# Replacements in a minibinder against a bacterial transcriptional regulator

The starting design was an 82-residue minibinder that rested its second and third helices against a bacterial transcriptional regulator.

Target sequence: MNEKIENRLNHRDIKPTAMRILVLQYLMEQDHTISLQSIENAFESADKSTLYRTLKTFEKNKLVHTIDDGTKQLKYALCLESCECETIDQHYHFHCTNCQNTFCLTNQNIPQIELPKNFKMQQANMVIKGLCENCNR

Starting design: DDDDEEEAAFREVIAQAGGFTAHVRFLIRARRMVVSARRRYRRREREDASAEEIEFYRENYREARRLFRRALRRLRRLVAQQ

Backbone model:
Amino acid sequence: MNEKIENRLNHRDIKPTAMRILVLQYLMEQDHTISLQSIENAFESADKSTLYRTLKTFEKNKLVHTIDDGTKQLKYALCLESCECETIDQHYHFHCTNCQNTFCLTNQNIPQIELPKNFKMQQANMVIKGLCENCNR
Amino acid sequence: DDDDEEEAAFREVIAQAGGFTAHVRFLIRARRMVVSARRRYRRREREDASAEEIEFYRENYREARRLFRRALRRLRRLVAQQ
């Protein structure tokens, strides 16, 4: 398990320090996107500035992406191992209005569209709001 | 010697911490990281790796111990407050 975690960090050109391994391990255990506040609570015993730098490094090196799901909380999700986080790799997210969890719909890529001449897409964000399976009974 | 004391302290706190599941999980991960980081550091010393490589693994081991000790102190305080 730790070797797999180290390899995932190395694949993204991130040196596997102890803190980085712990944060990645935590993110891999989650089955939905995780708010910054939830990460802070899980890492309450760690230095906050080190935690924030770790998350920033993960985002810069495309190990995680951030999600604005229309709440006031920034959410984090792991990028797929094969994903280069290019525009073609972006997918829909689903926000449950009952439990407040946000899920990556990794099999539902945002469709490519033709842009006006000389427009260049850098990022697209699609969030569906509704009830997840557990909250829809 | 220090490792023996840390292992004993870890076991004592875990036995008392039934109500603090998230903190317990973090402490278990941090302890496992200390053990793994020590093994990696010792292996690089035995293999006569470069001084730069040995220093990287040494500092990583020191960081893992700092994280573990901080987590241990935090959970002890929580358990003492009940």
């Amino acid at each position: 398990m730790n070797e797999k975690i180290e390899n995932r960090l190395n694949h993204r050109d991130i040196k596997p320090t102890a803190m980085r391994i712990l944060v990645l391990q935590y993110l891999m255990e989650q089955d939905h996107t995780i708010s910054l506040q939830s990460i802070e609570n899980a890492f309450e015993s760690a230095d906050k500035s080190t935690l924030y730098r770790t998350l920033k490094t993960f985002e810069k090196n495309k190990l995680v992406h951030t999600i604005d799901d229309g709440t006031k909380q920034l959410k984090y999700a792991l990028c797929l191992e094969s994903c280069e986080c290019e525009t073609i790799d972006q997918h829909y997210h689903f926000h449950c209005t009952n439990c407040q969890n946000t899920f990556c719909l990794t099999n539902q890529n945002i469709p490519q569209i033709e842009l006006p001449k000389n427009f260049k897409m850098q990022q697209a964000n699609m969030v569906i709001k509704g009830l997840c399976e557990n909250c829809n009974r | 010697d220090d490792d023996d004391e840390e292992e004993a302290a870890f076991r004592e706190v875990i036995a008392q911490a039934g109500g603090f599941t998230a903190h317990v999980r973090f402490l278990i991960r941090a302890r496992r990281m200390v053990v793994s980081a020590r093994r990696r550091y010792r292996r690089r010393e035995r293999e006569d790796a470069s001084a730069e490589e040995i220093e990287f693994y040494r500092e990583n081991y020191r960081e893992a111990r700092r994280l573990f000790r901080r987590a241990l102190r935090r959970l002890r305080r929580l358990v003492a407050q009940q």

At the centre, binder M33, N60, E63 and L67 gathered around A18 on a target helix. To one side, binder H23, F26, R70 and R74 met the target's F43–S45 stretch, where a helix gives way to a loop. Binder R29 and R40 paired with target glutamates, and binder F56 lay against target K15. All structures and effects described here came from computation, not from experiment.

## R70Q

R70Q, on helix 3, left the ranking essentially unchanged. The arginine had leaned against target S45, whereas glutamine found no lasting partner, and binder H23 lost its hydrogen bond to target E44. Neither contact appeared essential, and the starting design remained the baseline.

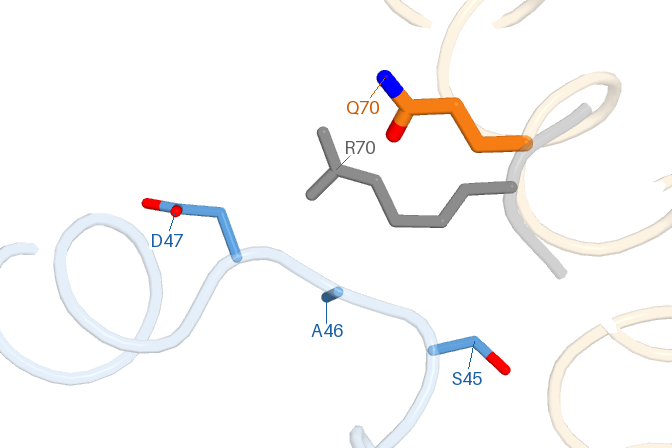
R70Q beside target S45, A46 and D47, with the old side chain in gray, the new one in orange and target residues in blue. Only one of the repeated predictions is pictured each time, with dashes for its possible hydrogen bonds; the text counts only contacts that most of the models share.

## H23K

The H23K variant ranked level with the baseline and was not kept. On helix 2, lysine turned a hydrogen bond to target E44 into a salt bridge. Binder R74 meanwhile traded its own bridge to that glutamate for a backbone hydrogen bond, so the charge pairing may simply have moved.

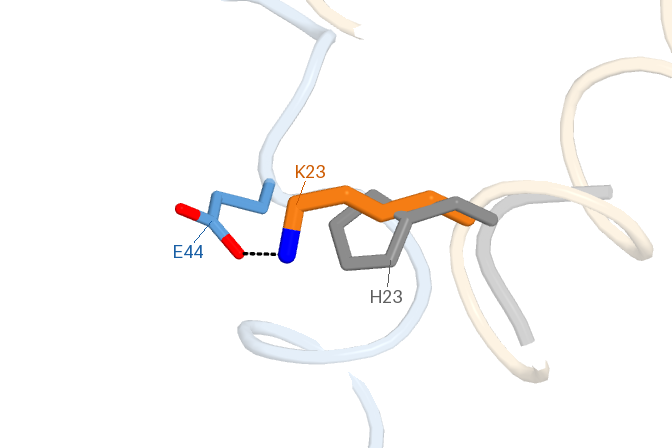
H23K shown with target E44.

## F26M/L67M

F26M/L67M brought a large predicted loss. Binder F26, on helix 2, had covered target F43 and S45, while binder L67, on helix 3, had met target A18 and M19. With two flexible methionines the binder could not be placed reliably, and their separate effects remained unknown.

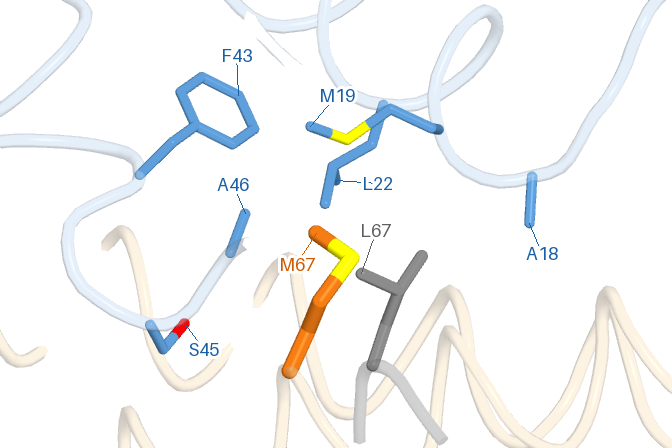
L67M among target A18, M19, L22, F43, S45 and A46.

## N60Q/L67F

N60Q/L67F ranked far lower than the baseline. Binder N60, on helix 3, had touched target T17 and A18 and hydrogen-bonded to the latter's backbone. A longer amide might miss that bond, and a ring at 67 might crowd the same target helix, but no dependable structure emerged to separate these possibilities.

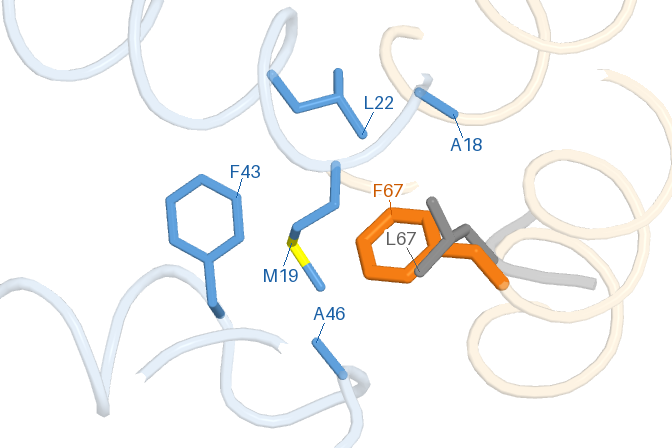
L67F with target A18, M19, L22, F43 and A46.

## A64D/L67F

A64D/L67F was a much poorer predicted binder, with no well-defined docking. Binder A64, on helix 3, had only grazed target A18. Burying an aspartate there could be costly, although this variant shared L67F with the previous one, so the charge could not be blamed alone.

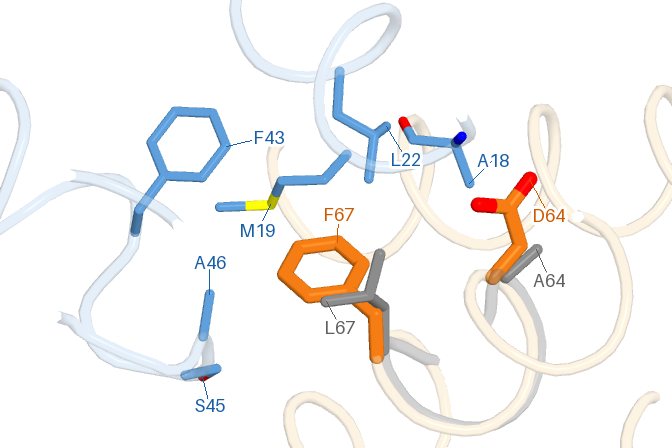
A64D/L67F laid onto the earlier design's pose, with target A18, M19, L22, F43, S45 and A46.

## F26I

F26I was predicted to impair binding severely. The binder's phenylalanine had rested against target F43 and S45, and without it the arrangement of the complex became uncertain. A shorter, branched side chain probably could not replace the ring's broad face.

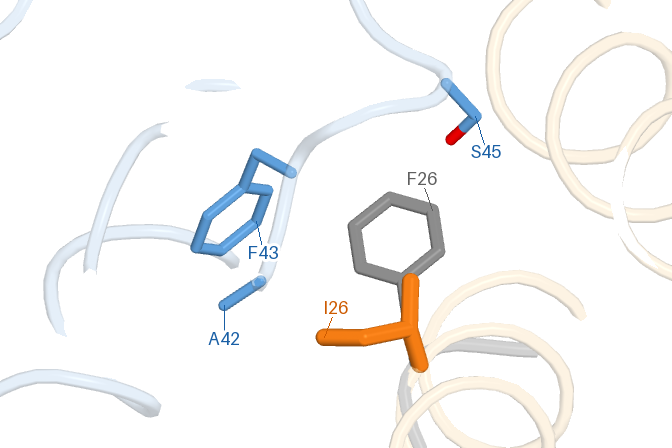
F26I next to target A42, F43 and S45.

## R40H

R40H made no appreciable difference to the ranking and was set aside. The salt bridge from helix 2 to target E6 dwindled to a glancing contact, suggesting that this charge pair contributed little.

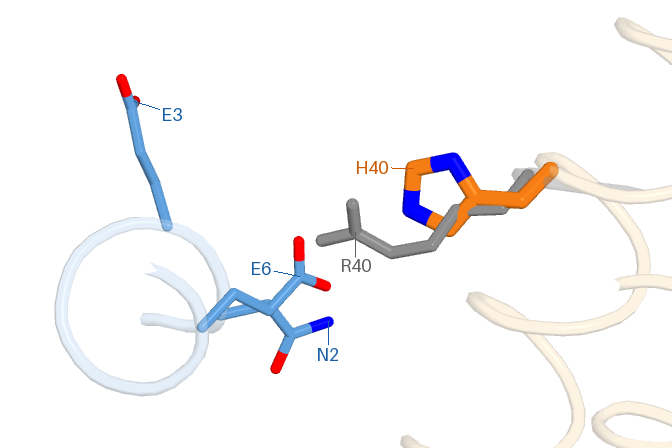
R40H near target N2, E3 and E6.

## M33I

With M33I, the modelled interface held steady. Isoleucine at this helix 2 position kept the contacts with target A18 and I21 and also reached L22. The nonpolar patch seemed to accept either side chain, and methionine stayed in the baseline.

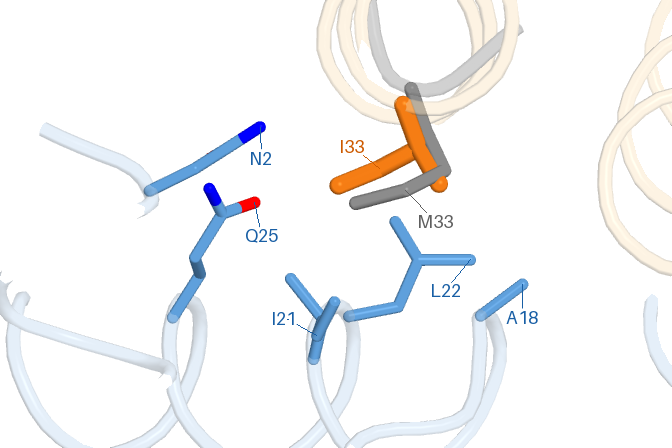
M33I with target N2, A18, I21, L22 and Q25.

## R29L/L67W

The modelled interface deteriorated sharply with R29L/L67W. Binder R29, on helix 2, had lain along target Q25 and formed a salt bridge with target E29. Leucine removed that charge while tryptophan added bulk at 67, and either could have left the binder without a credible placement.

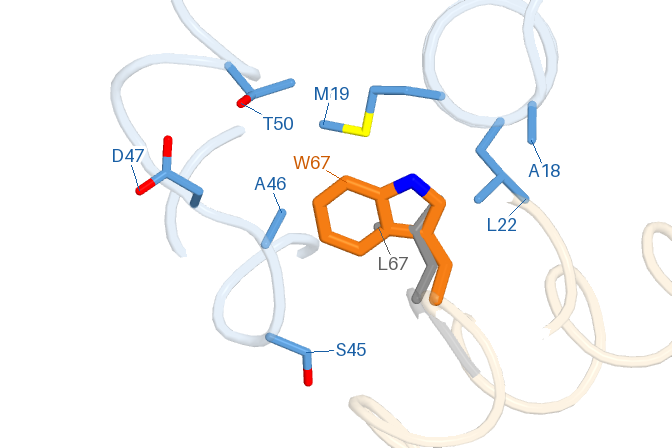
L67W among target A18, M19, L22, S45, A46, D47 and T50.

## R29Y

R29Y ranked lower than the baseline, and its position on the target was unresolved. Tyrosine cannot reproduce arginine's salt bridge to target E29, so a long, positive side chain plausibly mattered here.

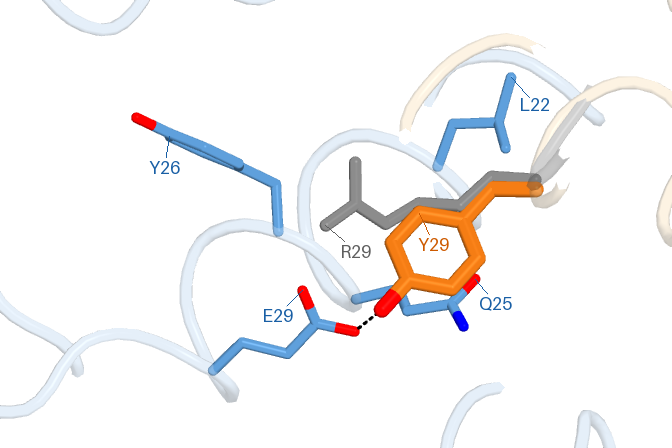
R29Y beside target L22, Q25, Y26 and E29.

## L67W

L67W alone produced a large predicted loss, showing that it did not need R29L to do harm. No trustworthy complex was obtained. The indole was probably too big for the space leucine had occupied against target A18 and M19.

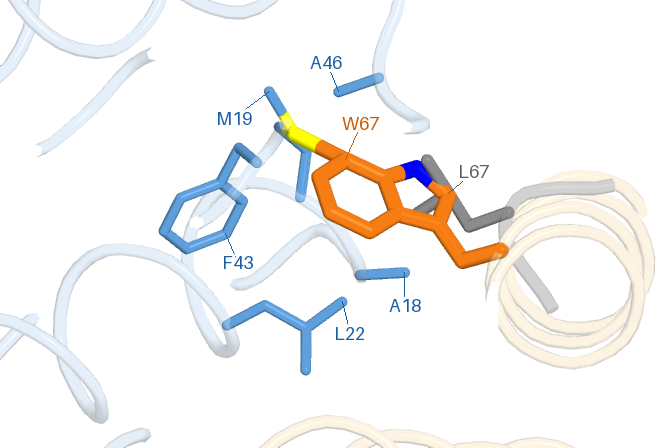
L67W with target A18, M19, L22, F43 and A46.

## A30L

A30L gave a poorer predicted binder. Binder A30, on helix 2, had just brushed target L22, and the leucine variant had no settled binding mode. That light contact may have marked a tight space with little room for growth.

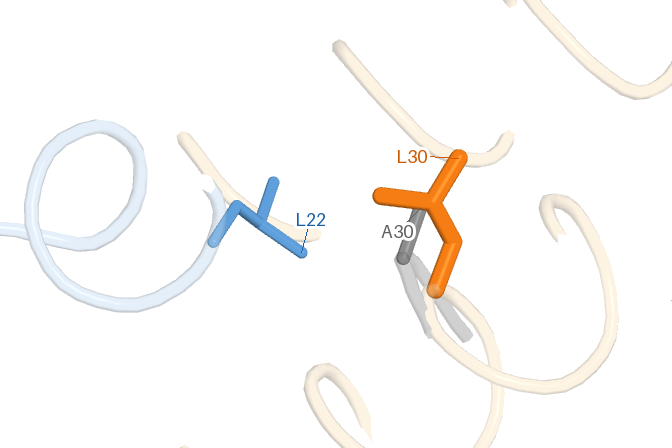
A30L shown with target L22.

## L67I

L67I produced a large predicted gain and became the baseline. Isoleucine retained the contacts with target A18 and M19 and added L22. It is the same size as leucine but branches nearer the backbone, so shape was the likely cause. That reading also fitted the losses in variants carrying unbranched methionine or bulky rings here.

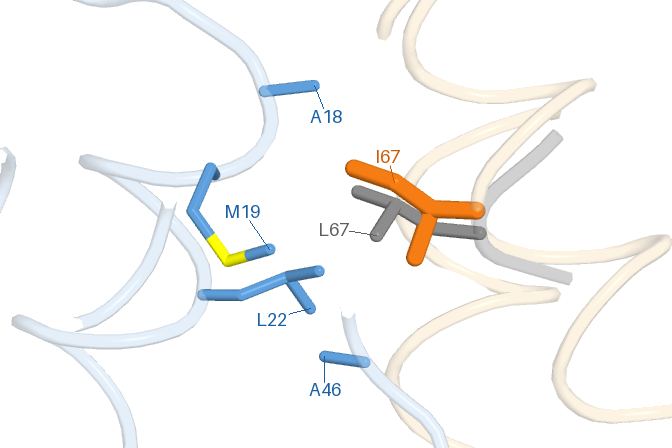
L67I among target A18, M19, L22 and A46.

## H23N/V24A

H23N/V24A ranked higher than the L67I baseline, and both helix 2 replacements were carried forward. Histidine had hydrogen-bonded to target E44, whereas asparagine's amide engaged both E44 and S45. Binder position 24 made no persistent target contact before or after, and binder N60 lost a hydrogen bond that the baseline had made to the target P16 backbone. The fuller bonding to the loop offered a plausible explanation, but neither replacement was tested alone.

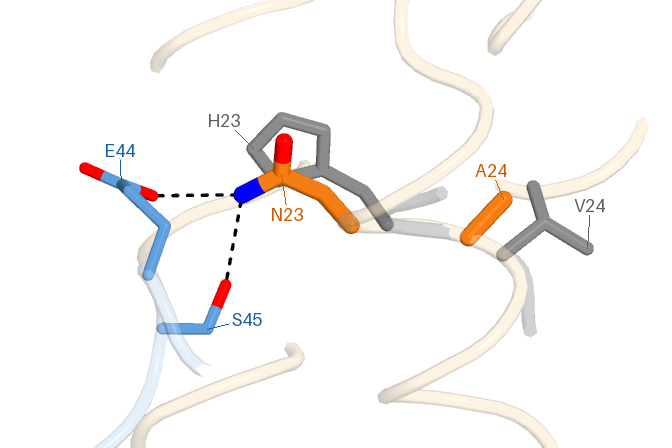
H23N/V24A with target E44 and S45.

## M33F/R74N

M33F/R74N ranked far below the updated baseline. Phenylalanine touched target A18, I21 and L22, as methionine by then did. On helix 3, R74N exchanged a salt bridge to target E44 and packing against S45 for a hydrogen bond to S45. Binder R29 gained contact with target L22 and Q25, while binder F26 lost target A46. Crowding at 33 or the missing charge at 74 could have been responsible, and the contacts did not settle which.

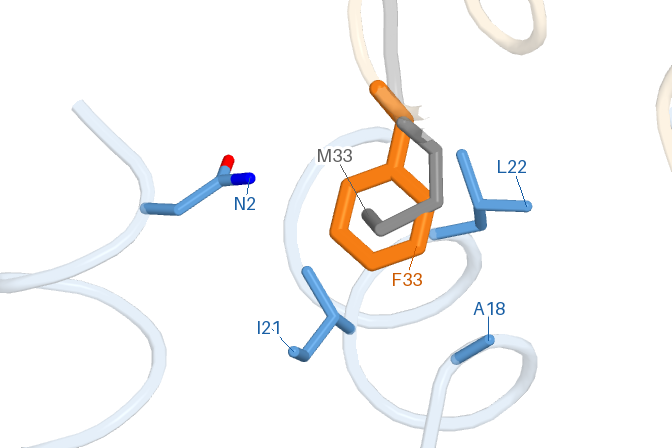
M33F beside target N2, A18, I21 and L22.

## E63L

E63L was predicted to leave binding much the same and was not adopted. Leucine on helix 3 still touched target A18 but gave up glutamate's hydrogen bond to its backbone. Binder N60 regained its bond to the target P16 backbone, perhaps compensating.

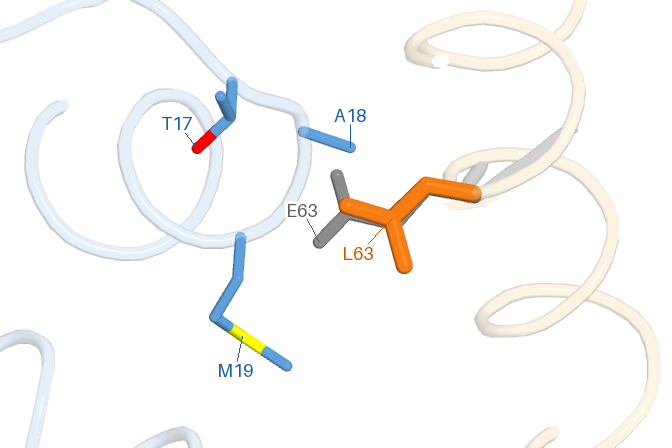
E63L near target T17, A18 and M19.

## H23N/V24A/L67I

The best design overall carried H23N/V24A/L67I. It ranked far higher than the start, and its interface was modelled with confidence.

Final design: DDDDEEEAAFREVIAQAGGFTANARFLIRARRMVVSARRRYRRREREDASAEEIEFYRENYREARRIFRRALRRLRRLVAQQ

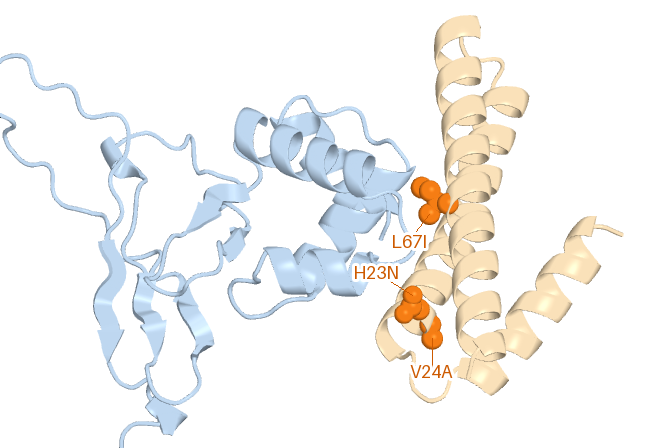
The whole final complex, with the target in pale blue, the binder in pale orange and the side chains changed from the start as orange spheres.

Against this target, the predictions favored closely fitted nonpolar side chains over the patch formed by target A18, M19, I21 and L22. That meant isoleucine at binder position 67, methionine or isoleucine at 33, and a small alanine at 30. Beside this core they favored phenylalanine at binder 26, against target F43, and arginine at binder 29, opposite target E29.

Among polar contacts, the top-ranked design offered binder N23 (introduced with A24) and R74 to the target's E44–S45 loop, and binder N60 to the target A18 backbone, though their individual contributions were not isolated. Binder positions 40, 63 and 70 each tolerated the replacement tried.

The predictions argued against tryptophan at binder 67, leucine at 30, isoleucine at 26 and tyrosine at 29. F26M, R29L, M33F, N60Q, A64D, L67M, L67F and R74N appeared only in lower-ranking pairs and warrant caution. Overall, the modelled interface favored a better-matched shape at its core over added bulk.